# A minibinder for a FixJ-family response regulator, change by change

The target is a two-component response regulator of the FixJ family from *Novosphingobium*. In such proteins, a receiver domain typically controls a DNA-binding domain. The binder is a 67-residue minibinder.

Target sequence: MVKKAQLHLVETDARSRAQLARLAYNAGFHCEIYEDVQELLSNVPAGGIVLLHDRGPRSTLPELIHQLALSGHWCPFIGFCDNPSVDLIVQAMRGGALSFIGTPTEARGLTDAVASIAVEAERRREVLQRAVEAYRNLMRLTERERQVLDGIVSGESSKTIARDLEISPRTVEIHRSKLLGKLGARNAADAVRLKVEAAAYTALAA

Starting binder sequence: MESSGELTSRFVRALQRLYRKHPRVFDKAPKLSSPEDVEEFLEAIDEFREDYEEILELILEINRRRR

Backbone model:
Amino acid sequence: MVKKAQLHLVETDARSRAQLARLAYNAGFHCEIYEDVQELLSNVPAGGIVLLHDRGPRSTLPELIHQLALSGHWCPFIGFCDNPSVDLIVQAMRGGALSFIGTPTEARGLTDAVASIAVEAERRREVLQRAVEAYRNLMRLTERERQVLDGIVSGESSKTIARDLEISPRTVEIHRSKLLGKLGARNAADAVRLKVEAAAYTALAA
Amino acid sequence: MESSGELTSRFVRALQRLYRKHPRVFDKAPKLSSPEDVEEFLEAIDEFREDYEEILELILEINRRRR
């Protein structure tokens, strides 16, 4: 017997929320409900798939997914709304949503959308979760620490970095020590690995 | 006749395939709501034209139904 994914439904309209939760139960899913994005952000799920009501001319999913990444969290998202425009769907998926559902839909439509991304989401979960954790830590670096890290990634010596940034080599070593601490990296090679790991998320977000 | 939900589902699946093959395809055409936007999109995907025929038809049909 195939295990059904756990769903996390985010919908502010109580009637629509009840209707969609009922649909999910009828399709055989376990469904946890959230009244809004703030409740989701306060209770970020460790697993499952988030169904989020996304509407208007501008998708809200890109900013939400990025906000989660800044806090070190990754969740697979499926957006939904009534009669979505091409622009809305494209914006949401460019921003990292894995699928999009036009409502109203039947249980089969929900099941198909979830099935289309469930294997990929599960296979990718560990990698993407580590990528966003690395991304969060990179975003905590100061501009100087980032510049020093970029030099390290490029294979430059502390003296070359110091010349390029117009600071002393001693100042470069201070920044190097601080950035290693912030990244949880033991050495430059570990910091390079963490930057490369974060790129898995950065490439998806781009 | 295909329902609006079925049309959306086909479009999303086609987009998923396109993004897997060509992840940067929409960098040059982020909007698809005007004839100019569609023309820019077509130029951006010209090198992938066998991959986008269904997507173009779906874009045109979705936009037609929203008028």

All the structures and binding outcomes below were computed; none was measured in a laboratory.

The binder sat against one face of the target. The centre of that face was a helix carrying Val86, Asp87, Ile89, Val90, Met93 and Arg94, so it offered a greasy stripe with charged residues among it. Beside it lay a strand, Ser99 to Gly102, and two loops, one holding Asn83, Pro84 and Ser85, the other Ala97 and Leu98.

The starting binder met this face mainly with its first helix. Phe11 covered Val86, Ile89 and Val90, while Val12 and Leu15 reached Met93. The side chain of Gln16 hydrogen-bonded to the backbone of Leu98. A loop added Phe26 and Leu32, and the third helix added Ile59, Ile62 and Arg66.

Each round changed one or more binder residues in the parent sequence, meaning the best design so far. A variant became the new parent only if it was predicted to bind better.

## L15I

Binding to the target was assessed for the L15I variant, which was predicted to bind less strongly than the parent sequence. Leu15, on the binder's first helix, had rested against the target's Met93. With isoleucine there, the model did not settle on a reliable placement, so the new contacts are unknown. Both side chains are greasy and equal in size, so the difference may lie in shape: isoleucine branches closer to the backbone. The parent stayed as it was.

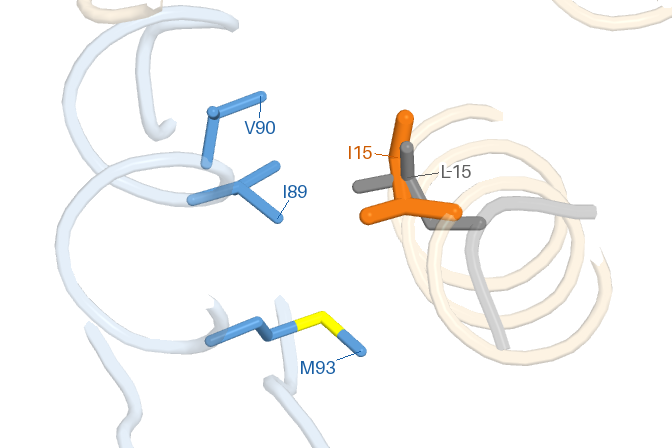
L15I, with the variant laid onto the earlier design's pose: the old side chain is gray, the new one orange, and the target's Ile89, Val90 and Met93 are blue. Here and below, any dashes link polar atoms that lie close in one sampled model; the text goes by what most predictions agree on, which may be fewer bonds.

## T8G, Y19L, L32Y, N63Q

Per the model, this set of four changes appeared to compromise binding severely. In the parent, Thr8 touched the target's Pro84 and Gly102. Leu32 lay against Val86, and its backbone hydrogen-bonded to Asp87. Tyr19 and Asn63 made only light contacts. No dependable pose came back for the variant. Losing the side chain at position 8 and placing a bulkier, more polar one at position 32 might both have hurt, but the round cannot separate them. None of the four was kept.

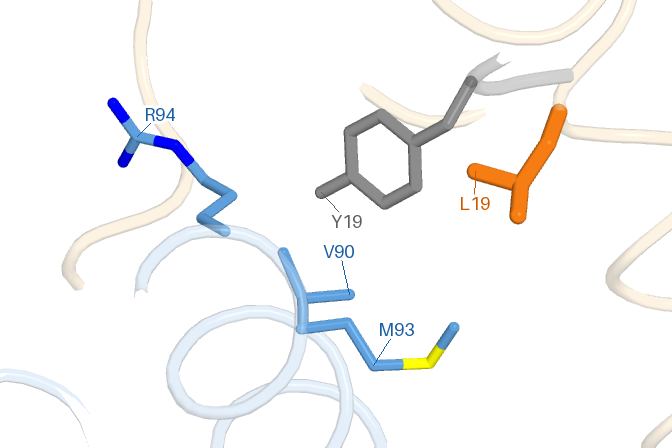
Y19L, with the variant laid onto the earlier design's pose, near the target's Val90, Met93 and Arg94.

## S3T, F11A, F26L, R67Q

The predicted affinity of the variant with these four changes, set against the parent sequence, came out behind. Two of the residues mattered to the parent's interface: Phe11 covered Val86, Ile89 and Val90, and Phe26, in a loop, sat against Val90 and Arg94. Ser3 and Arg67 had no steady contact with the target. Cutting Phe11 down to alanine removes much greasy surface, a plausible cause, though F26L also trimmed an aromatic side chain and the placement was uncertain. The parent did not change.

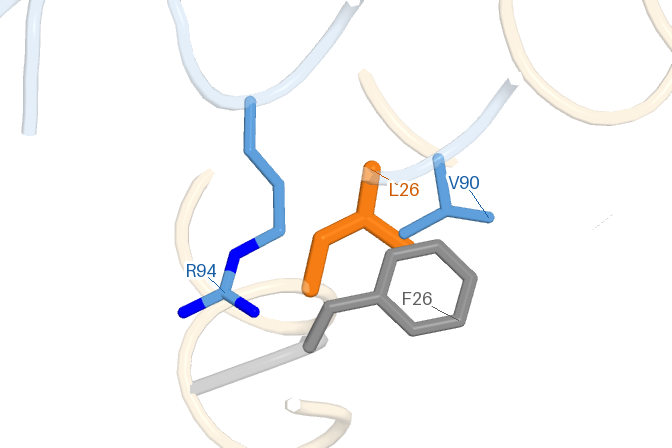
F26L, shown with the target's Val90 and Arg94.

## F11Y

The F11Y variant, again assessed for binding to the target, was predicted to bind far less strongly than the parent sequence. This round tested position 11 alone. Tyrosine keeps the aromatic ring of phenylalanine but adds a polar hydroxyl group. The likely problem is that hydroxyl, since the target residues Phe11 had covered, Val86, Ile89 and Val90, are all greasy. The model gave no trustworthy pose to show where the tyrosine went. Phe11 remained.

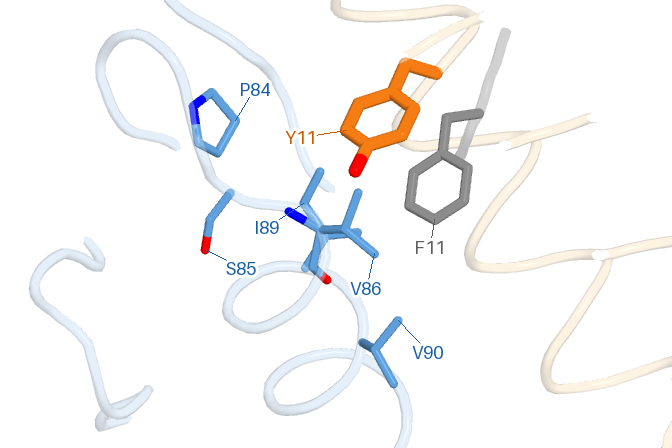
F11Y, with the variant laid onto the earlier design's pose, near the target's Pro84, Ser85, Val86, Ile89 and Val90.

## R66F

Per the model, R66F appeared to be neutral. Arg66, on the third helix, had hydrogen-bonded through its side chain to the backbone of the target's Asn83 and rested on Pro84 and Ser85. Phenylalanine cannot make that hydrogen bond, and it held no steady contact with the target. Elsewhere, the binder's Tyr19 gained a contact with the target's Leu204, and Ile62 gained one with Ser85. Those gains may have offset the loss. With no predicted advantage, the change was not carried forward.

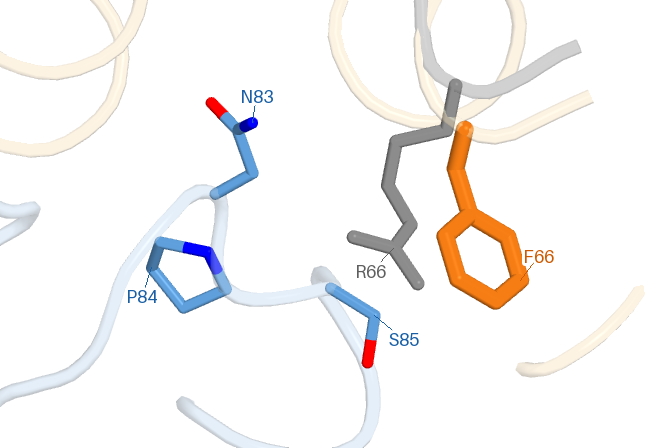
R66F, shown with the target's Asn83, Pro84 and Ser85.

## F11Y, Y19M, L32D, R66K

The predicted affinity of the variant with these four changes, set against the parent sequence, came out far behind. F11Y had already fared just as badly alone, so it may account for much of this result. L32D could have added to it: aspartate would replace a greasy side chain near Val86 with a negative charge, close to the target's own negative Asp87. The effects of Y19M and R66K cannot be read from this round, and the pose was unreliable. All four changes were dropped.

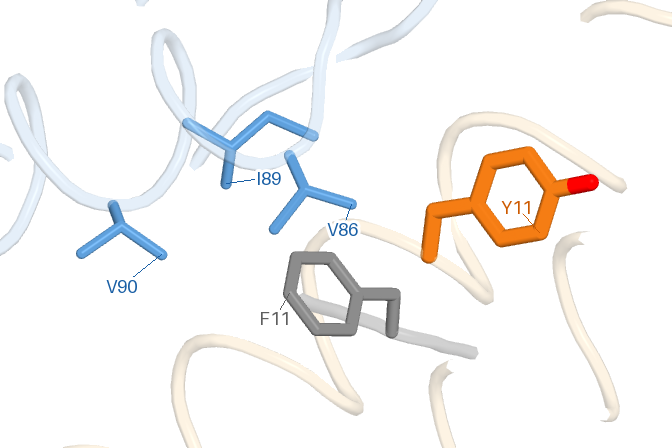
F11Y from this set, with the variant laid onto the earlier design's pose, near the target's Val86, Ile89 and Val90.

## L15Q

For L15Q, the assessment of binding to the target predicted a variant that bound far less strongly than the parent sequence. Glutamine is polar, while the leucine it replaced had rested on the target's Met93, so a greasy contact was probably given up. No confident placement was available to confirm it. The predicted loss was larger than for L15I, which at least kept the position greasy. Leu15 stayed.

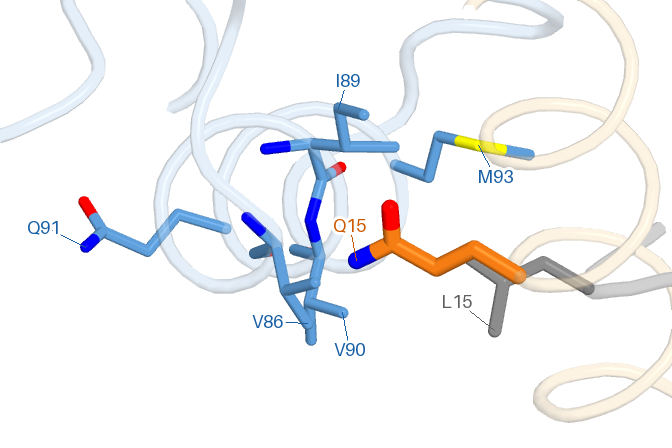
L15Q, with the variant laid onto the earlier design's pose, near the target's Val86, Ile89, Val90, Gln91 and Met93.

## T8A

Per the model, T8A appeared to be neutral. Alanine is smaller than threonine and lacks its hydroxyl. It kept the contact with the target's Pro84 but lost the one with Gly102. Other binder residues picked up contacts: Val12 with Ile89, Phe26 with Met93, and Leu32 with Asp87. These may have balanced the loss. Threonine stayed in the parent.

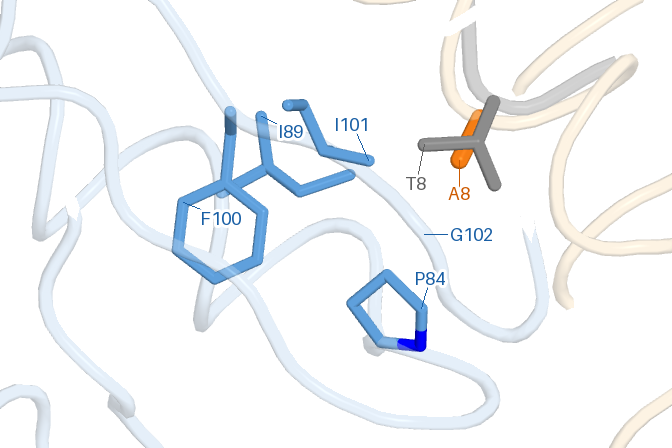
T8A, shown with the target's Pro84, Ile89, Phe100, Ile101 and Gly102.

## K31R

The predicted affinity of the K31R variant, set against the parent sequence, came out ahead. Residue 31 lies in a loop, at the edge of the target's Asp87. Lysine and arginine are both positively charged, and each touched Asp87 only lightly, so the listed contacts barely differ. Arginine's broader charged group may suit a negative neighbour a little better, but the contacts do not prove it. Arg31 joined the parent sequence.

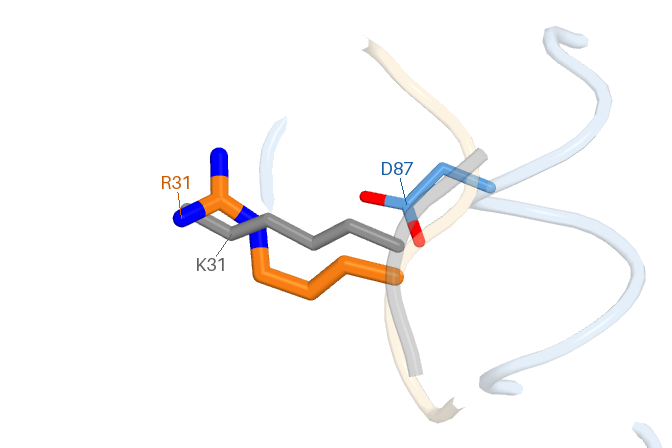
K31R, shown with the target's Asp87.

## P30Q

The P30Q variant was assessed for binding to the target and predicted to bind about as strongly as the parent sequence. Pro30, next door in the same loop, had brushed Val90, Gln91 and Arg94. Glutamine's polar side chain formed a hydrogen bond with Arg94, but Phe26 lost its contact with Val90. One plausible reading is that the polar gain and the greasy loss cancelled out. Proline was retained.

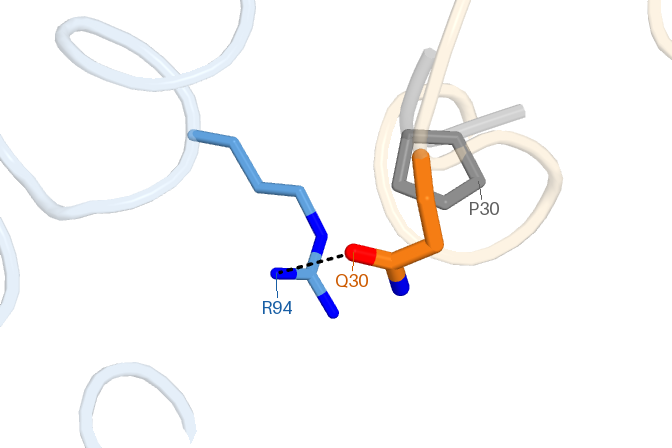
P30Q, shown with the target's Arg94.

## S4N, Y19R, H22E, F26L

Per the model, this set of four changes appeared to boost binding. The largest shift in contacts was at position 19, on the first helix. Tyr19 had made light contacts with the target's Arg124 and Leu204; Arg19 hydrogen-bonded through its side chain to the backbone of Met93, Ala97 and Leu98. It also came near Arg124, a like charge that should be unfavourable.

Leu26 still touched Arg94 and gained Met93, but lost Val90 and the backbone hydrogen bond to Arg94. Asn4 lost the hydrogen bond Ser4 had made to Asn83, Thr8 let go of Pro84, and residue 22 had no steady contact before or after. The new hydrogen bonds of Arg19 are a reasonable explanation, but the four changes were never separated. F26L had also appeared in a losing set, so its own effect is unclear. All four entered the parent sequence.

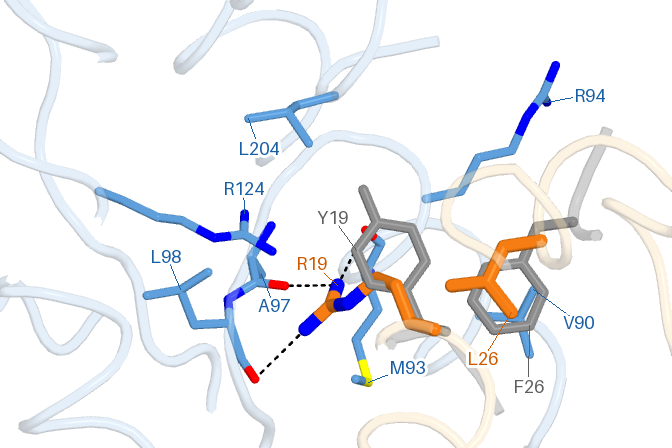
F26L and Y19R, shown with the target's Val90, Met93, Arg94, Ala97, Leu98, Arg124 and Leu204.

## N4D, L15N, R24K, P30L

The predicted affinity of the variant with these four changes, set against the parent sequence, came out far behind. Asn4, Arg24 and Pro30 all made light contacts in the parent, whereas Leu15 was firmly against Met93. Asparagine at position 15 is polar, like the glutamine that did badly there alone, so L15N is a likely contributor. The pose was not dependable, and the other three changes cannot be cleared or blamed. The parent kept its own residues.

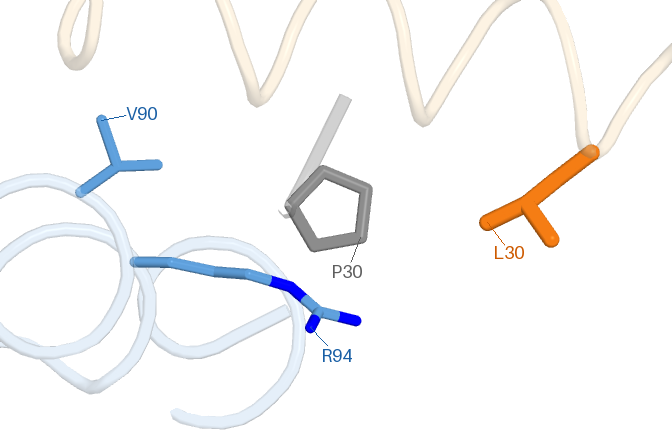
P30L, with the variant laid onto the earlier design's pose, near the target's Val90 and Arg94.

## A29K

Assessed for binding to the target, the A29K variant was predicted to bind far less strongly than the parent sequence. Ala29, in the loop, had lightly touched Val90. Lysine reached toward Arg94 instead, putting two positive charges near each other. The binder's Asp27 also lost its salt bridge with Arg94. Repulsion and the missing salt bridge together offer a sensible explanation. Ala29 stayed.

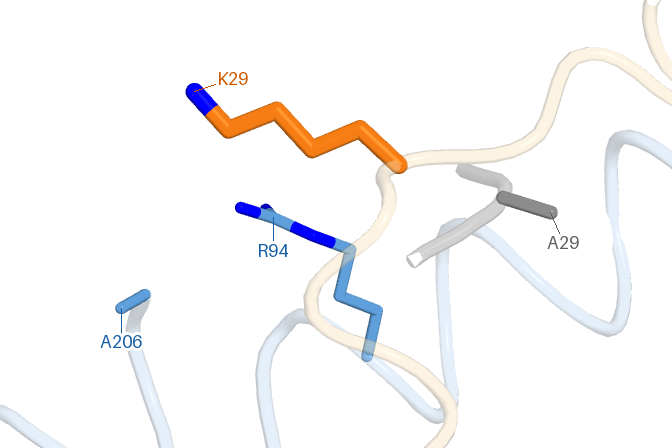
A29K, with the old binder laid onto the new pose, near the target's Arg94 and Ala206.

## E50D

Per the model, E50D appeared to boost binding by a large margin. Residue 50 is on the third helix and had no steady contact with the target before or after. Aspartate keeps the negative charge on a shorter side chain. Two hydrogen bonds elsewhere even disappeared, from Gln16 to Ser99 and from Arg19 to the backbone of Leu98. The contacts therefore do not explain the gain. Asp50 joined the parent sequence.

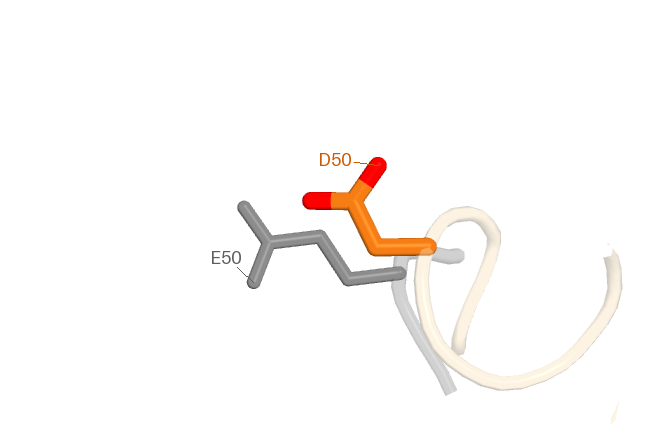
E50D, where no target residue is close enough to be drawn.

## I55V

The predicted affinity of the I55V variant, set against the parent sequence, came out behind. Residue 55, also on the third helix, had no steady contact with the target either way. Valine is slightly smaller than isoleucine. The two hydrogen bonds that had vanished in the previous round came back, yet the prediction still worsened, so the contacts again give no explanation. Ile55 was kept.

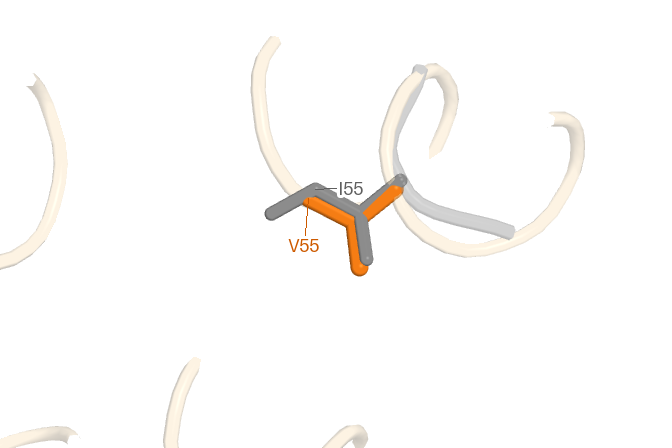
I55V, where no target residue is close enough to be drawn.

## F11K

Tested for binding to the target, the F11K variant was predicted to bind far less strongly than the parent sequence. Lysine would bring a positive charge to the place where Phe11 covered Val86, Ile89 and Val90. Greasy residues give that charge no partner, which probably explains the drop, though no reliable pose was obtained. Phe11 stayed.

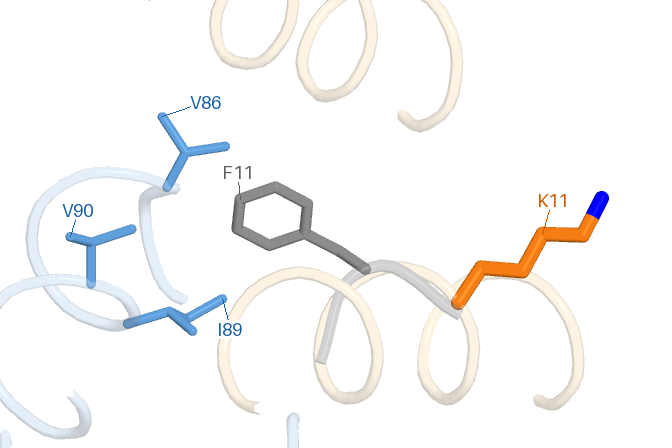
F11K, with the variant laid onto the earlier design's pose, near the target's Val86, Ile89 and Val90.

## The final design

The best design overall was the E50D variant. It carried six changes from the start: S4N, Y19R, H22E, F26L, K31R and E50D. It was predicted to bind far better than the starting design, with a confidently modelled interface.

Final binder sequence: MESNGELTSRFVRALQRLRRKEPRVLDKAPRLSSPEDVEEFLEAIDEFRDDYEEILELILEINRRRR

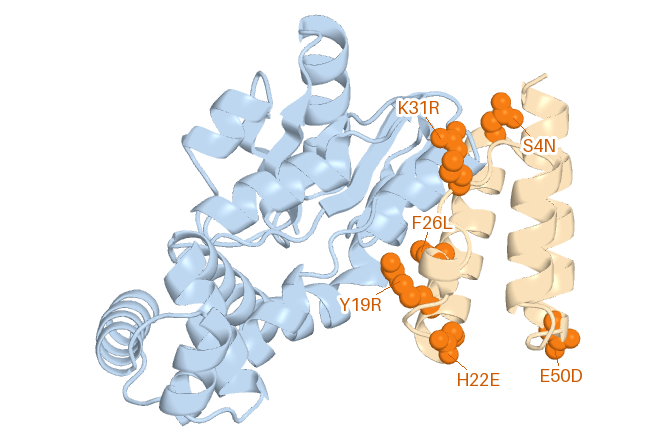
The whole final complex, with the target in pale blue, the binder in pale orange, and the side chains that differ from the start as orange spheres.

## What this target wants from a binder

The predictions favor a greasy core on the binder's first helix. Position 11 should be phenylalanine, facing Val86, Ile89 and Val90. Tyrosine and lysine were each predicted to be far worse there on their own, and alanine appeared only in a losing set. Position 15 should be leucine, against Met93: isoleucine was predicted to be worse and glutamine much worse, while asparagine was in another losing set. Val12, Ile59 and Ile62 also made greasy contacts, but were never varied.

Around that core, polar side chains can serve the exposed backbone near Met93 and Leu98. Gln16 did this throughout the confident poses, and Arg19 did it in the final design, although its benefit was not isolated from the changes that came with it.

Near Arg94, negative charge looks useful and extra positive charge looks risky. Asp27 formed a salt bridge there, and A29K was predicted to be costly. Near Asp87, a positive residue at position 31 fits, with arginine predicted to do better than lysine.

Some positions were forgiving. T8A, P30Q and R66F were each predicted to be neutral, so a lost contact at the edge need not cost affinity. Finally, E50D and I55V shifted the predictions without touching the target, a reminder that contacts alone do not account for every result.